Q: What are the two sequences?

A: The target is a copper amine oxidase N-terminal domain-containing protein from Paenibacillus, possibly just one domain of it: MQLSNNYLDLRDPPPSKTLKILNELDGEASRQSQLKFQRLVIGSTTAYVWESPFKLTHAPFIASGRTYVPIRFVSKWLGSEVSWDQNKKEVTIRKGSRTIHWTVNEKKANVNGETVSVDAPLLLKNNSTFVPVRFVSDVLESSVEYMANPKTVLIFEKK

The starting design is a 63-residue minibinder: MTELEVFLLMEAALLFLPGKYKLSNKFVHKVFRTVKKLFKKGKLKFKSNKDAVKQLKKIAKSV

Predicted complex (target, then binder):
Amino acid sequence: MQLSNNYLDLRDPPPSKTLKILNELDGEASRQSQLKFQRLVIGSTTAYVWESPFKLTHAPFIASGRTYVPIRFVSKWLGSEVSWDQNKKEVTIRKGSRTIHWTVNEKKANVNGETVSVDAPLLLKNNSTFVPVRFVSDVLESSVEYMANPKTVLIFEKK
Amino acid sequence: MTELEVFLLMEAALLFLPGKYKLSNKFVHKVFRTVKKLFKKGKLKFKSNKDAVKQLKKIAKSV
């Protein structure tokens, strides 16, 4: 398979353009579904999941030295269920046998009935709940990688 | 060249691997870590995007 000289023009939105060119040249739609990770760019309301763009209500951000990601969005693509209790200001996250309850602004969460200290609080931004990305790697069976310039978080499901 | 640009070239390289290479999350993550290590060490030198894809395919096949 030969690629055109311009298939890797990095000035265009790269993942979707690269994938479109590859699909046109050799029909690799099934390989597209094999790249199952999330890419979130700090300060951007566009996130990428399996090379497809998605809009976020608030960009991932850094606060107090911690990278924050939107838990409902991230959890969806990690096979987790997320629910919200407006009266308690509490998020509930279910993954397999694990149930997490975490109240906004608290530095502690309940994990399967046990109180666990967390070094950064759950935050509410623009009606969306944000967690330190370390929480995602610690409790949602995922690996997290970082890139610089621009600051980017990659989230890989372990399974 | 930025880390992100190298990553996007790595994605393209992975999609050009022969079909026998299953692109599991574990495999892709391992390729990413290897490429990131080489990038940080200044060992990735590319003459063009085509050359980058070629070299990154070889790296991926060796993981």

Q: Where does it sit?

A: Its first two helices and the loop between them cover a largely hydrophobic patch formed by target L35, F37, M147, L154 and F156. Around it lie the target's charged R31, R39, E51 and E145. Every structure and binding outcome here is a computational prediction, with nothing measured. Each step is compared with the baseline, the best design so far.

Q: What does L15P do in the binder's first helix?

A: Predicted binding is about the same, so the baseline stays. Leucine lies against target L22, R31 and L35, whereas proline makes a backbone hydrogen bond with target R31. The binder shifts, losing some contacts and gaining others, including one between its F16 and target N23. The trade may roughly even out.

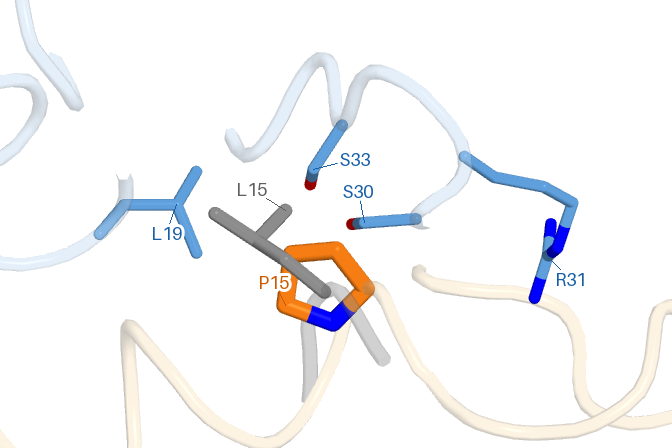
L15P near target R31 and S33, with the old binder overlaid on the new pose, the old side chain in gray, the new in orange and target residues in blue. Each close-up shows one of several predicted models, with close polar atoms joined by dashes; only those that persist from model to model count as bonds in the text.

Q: And L17Q, in the loop after that helix?

A: This variant is predicted to bind more weakly. Leucine only grazes target R31, and glutamine finds no lasting partner. The binder repositions, its L15 leaves target R31 and L35, and its Y21 loses a backbone hydrogen bond to target R31. The leucine may help by holding the loop in shape.

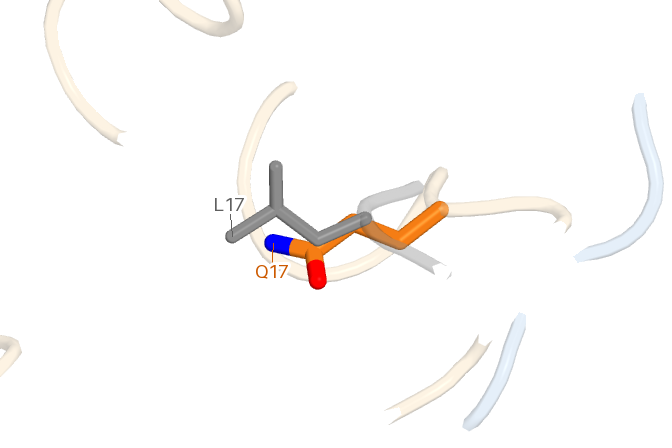
L17Q, with the old binder overlaid on the new pose and no target residue near enough to draw.

Q: What about P18L, next door?

A: The mutation is computed to be strongly unfavorable. Proline has only a glancing contact with target R31, and the leucine variant cannot be placed reliably on the target, so its contacts are unknown. Proline restricts the backbone, which may be what this loop needs.

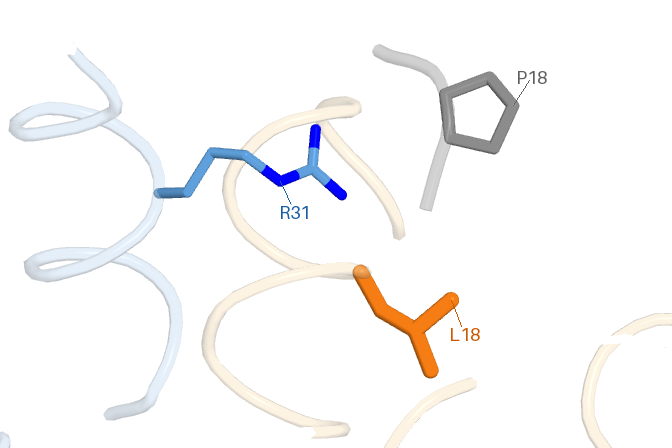
P18L near target R31, with the variant overlaid on the earlier design's pose.

Q: How does V53I fare in the third helix?

A: It leaves predicted binding essentially unchanged and is not kept. Neither side chain touches the target consistently, so an extra methyl group probably has little to act on.

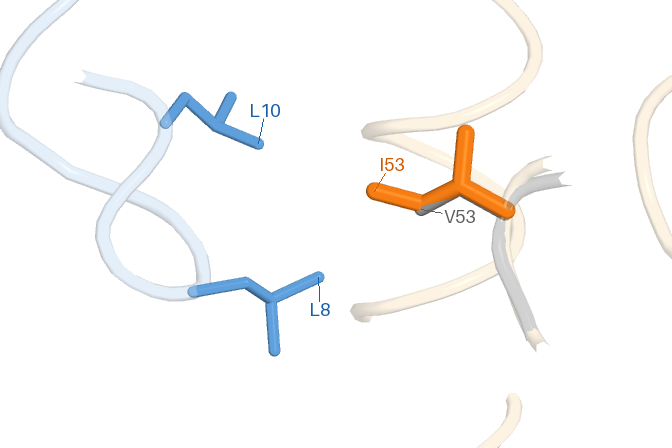
V53I near target L8 and L10, with the old binder overlaid on the new pose.

Q: What happens with F32V in the second helix?

A: The design is predicted to bind more weakly. Phenylalanine spans target E145, M147 and L154, while valine reaches only L154. Binder K36 gains a salt bridge to target E145, but that apparently cannot replace the large ring's coverage of the patch.

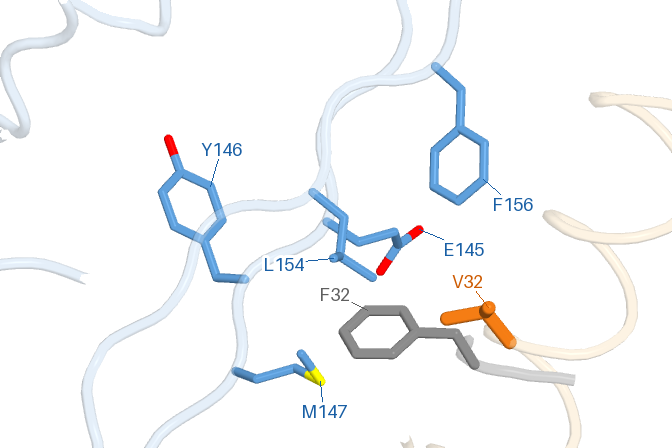
F32V among target E145, M147, L154 and F156.

Q: What does E11R do in the first helix?

A: It is predicted to bind more tightly and becomes the baseline. The glutamate rests on target F37, close to the like charge of target E51. Arginine forms a salt bridge with that E51 and lies along target L35. Turning repulsion into attraction is the likely benefit, even with the positive target R39 nearby. Elsewhere, binder F7 now touches target E51, and binder R33 touches target E145.

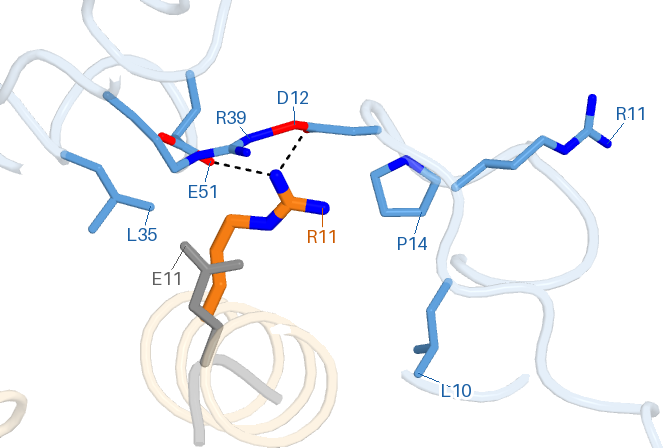
E11R with target L35, R39 and E51.

Q: With R11 in place, what about L23A in the loop?

A: Much weaker binding is predicted. Leucine nestles against target R31 and Q34. Alanine instead touches target L35 and makes a backbone hydrogen bond to target Q32, and the binder shifts. Binder Y21 loses its hydrogen bond to target R31, and binder R11 comes off target L35. Leucine's bulk seems to seat the loop.

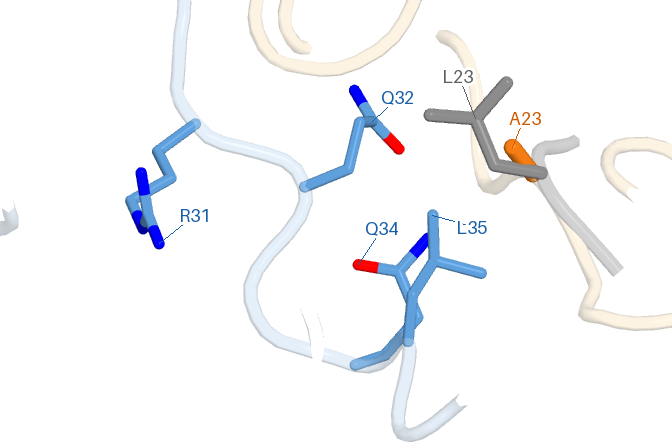
L23A beside target R31, Q32, Q34 and L35.

Q: How does H29Y do in the second helix?

A: It is computed to be highly unfavorable. Histidine hydrogen-bonds to target E145 and contacts both it and target F156. Tyrosine preserves all of that and adds target S143. Binder K50 loses a salt bridge to target E24, but binder R33 and K36 gain bridges to target E145. The contacts do not explain so large a drop.

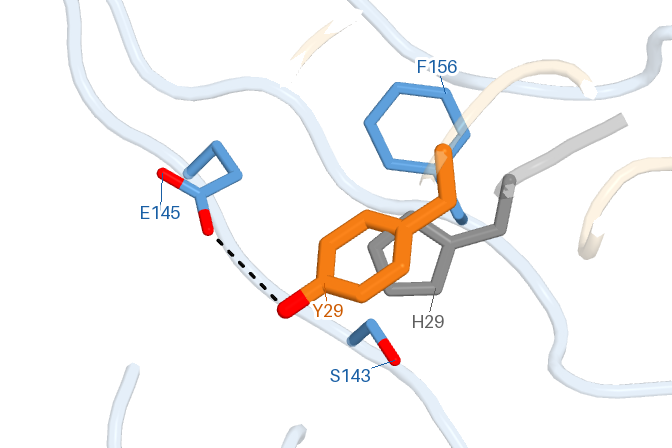
H29Y with target S143, E145 and F156.

Q: And H29R, at the same position?

A: This one is computed to be favorable, and the baseline now carries E11R/H29R. Arginine also touches target S143 and F156, but it replaces histidine's hydrogen bond to target E145 with a salt bridge. Since tyrosine reaches the same residues, the benefit probably comes from positive charge on a flexible chain rather than from added size.

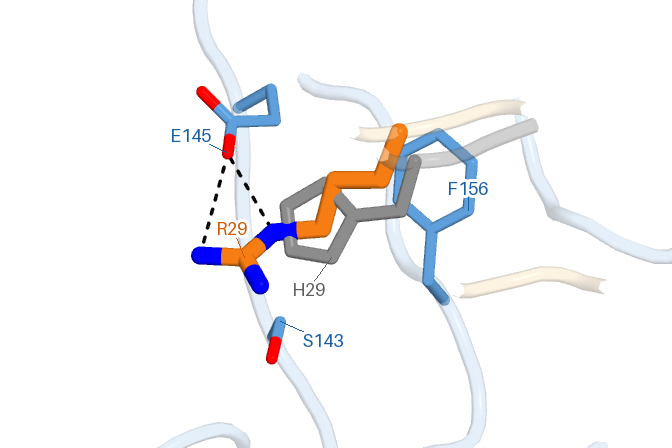
H29R with target S143, E145 and F156.

Q: What does L14F do in the first helix?

A: The variant is predicted to bind far more weakly. In the baseline, leucine just brushes target R31 and L35, while phenylalanine presses on L35. The rigid ring might be awkward to accommodate, but the contacts alone do not account for the loss.

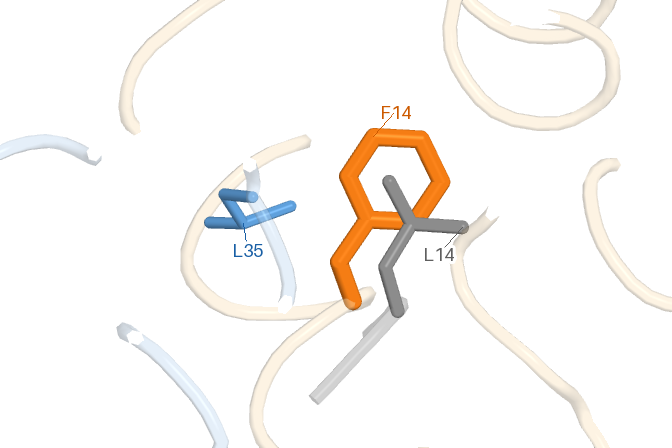
L14F beside target L35.

Q: What about R33H in the second helix?

A: The computed effect is unfavorable. Both side chains lie against target E145, but arginine's salt bridge becomes a hydrogen bond with the mostly neutral histidine. This mirrors binder position 29 and suggests that the glutamate prefers positively charged partners.

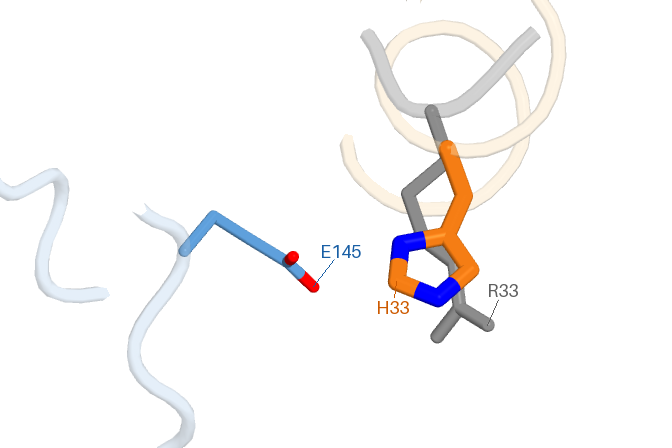
R33H beside target E145.

Q: How does V28E fare in that helix?

A: Predicted binding is much weaker. Valine sits against the rings of target F37 and F156, whereas glutamate makes no stable contact. The binder moves, and its F7 loses target R39 and E51. Burying a carboxylate against a hydrophobic surface is costly, which plausibly drives the rearrangement.

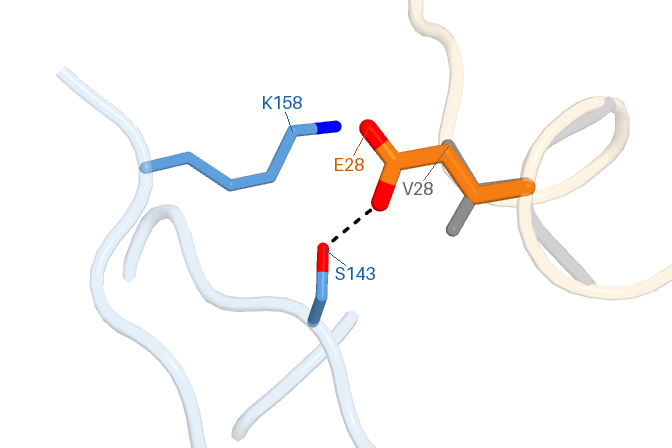
V28E near target S143 and K158, with the old binder overlaid on the new pose.

Q: And K22Y, in the loop?

A: The mutation is computed to be about neutral, so the baseline keeps its lysine. That side chain skims target R31, while tyrosine settles against target Q34. This extra contact at the rim appears to add little.

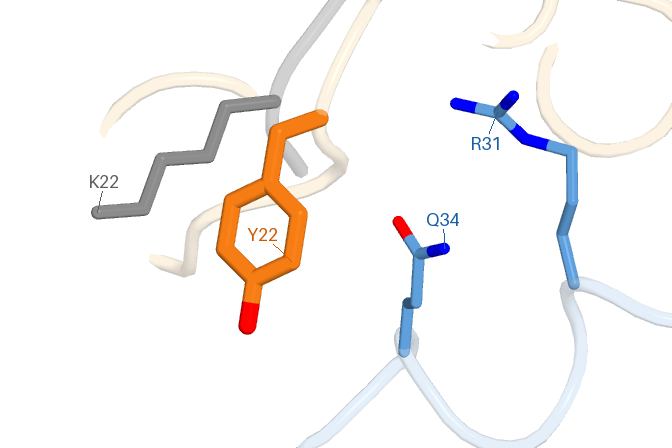
K22Y near target R31 and Q34.

Q: What does V53L do in the third helix?

A: Predicted binding hardly changes, and valine stays. In the current baseline it touches target L25, which leucine only grazes. Together with the isoleucine result, this suggests a peripheral position that tolerates several aliphatic side chains.

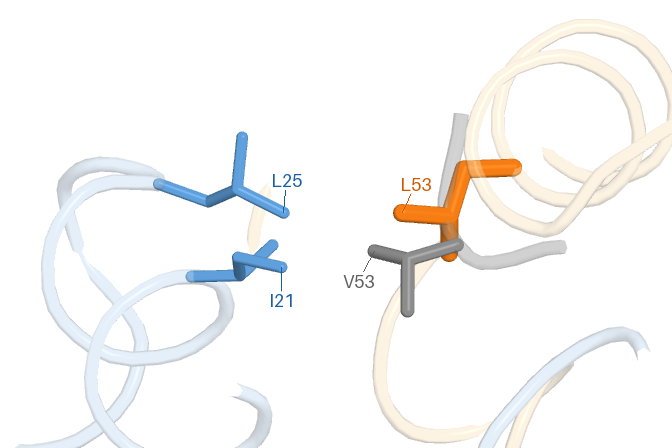
V53L near target I21 and L25.

Q: What about Y21M in the loop?

A: It is predicted to bind about as well as the baseline and is not carried forward. Both residues hydrogen-bond to target R31 through their own backbone, an interaction that needs no aromatic ring.

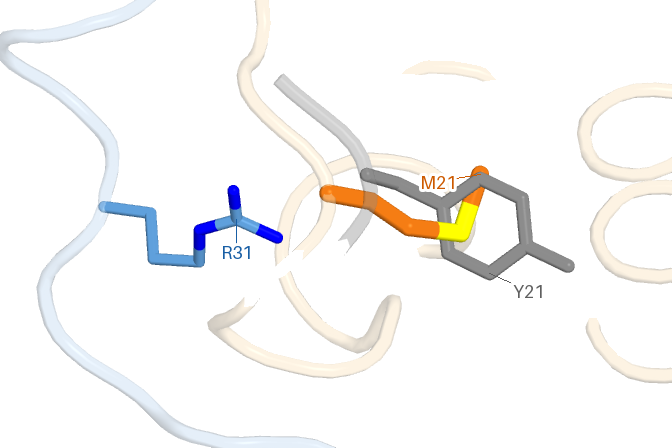
Y21M beside target R31.

Q: How does R11Q do in the first helix?

A: This design is predicted to bind more weakly. Glutamine keeps the contact with target L35, touches target F37 and hydrogen-bonds to target T18. However, the salt bridge to target E51 is gone, and binder F7 also loses touch with that residue. Arginine outperforms both glutamate and glutamine here, so its charge pairing probably matters beyond simply removing a repulsion.

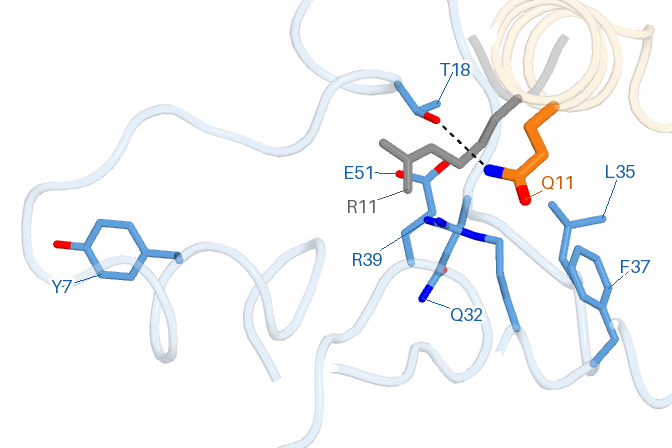
R11Q among target T18, L35, F37, R39 and E51.

Q: Which design comes out best?

A: The E11R/H29R variant, which has a confidently modelled interface and is predicted to bind much more tightly than the start: MTELEVFLLMRAALLFLPGKYKLSNKFVRKVFRTVKKLFKKGKLKFKSNKDAVKQLKKIAKSV

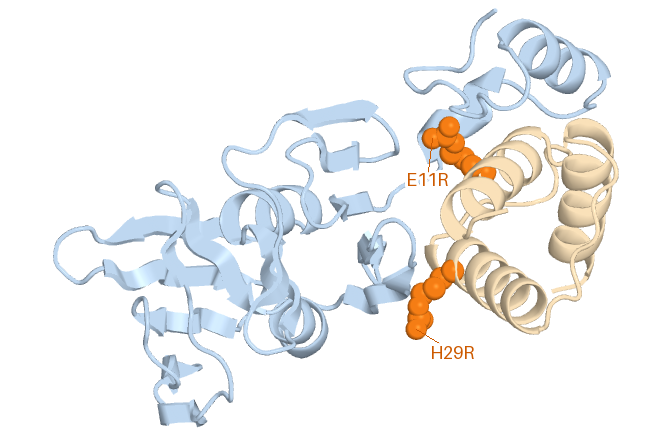
The final complex, with the target in pale blue, the binder in pale orange and side chains that differ from the start as orange spheres.

Q: What does this target want from a binder?

A: The predictions favor a hydrophobic center flanked by positive charges. Binder F32 supplies a large ring against target M147 and L154, and binder V28 a small nonpolar group against target F37 and F156. Binder F7 also covers this patch, though no mutation tests it. At the edges, arginine is favored at binder position 11, facing target E51, and at 29 and 33, facing target E145.

Near target R31 and Q34, the predictions favor keeping binder L17, P18 and L23, which probably shape and seat the loop. Binder positions 15, 21, 22 and 53 tolerate the replacements tried, without a clear gain.

They argue against shrinking binder L23 or F32, placing an acid at 11 or 28, giving up the positive charge at 11 or 33, and introducing phenylalanine at 14 or tyrosine at 29. Those two rings show that added contact need not mean tighter predicted binding.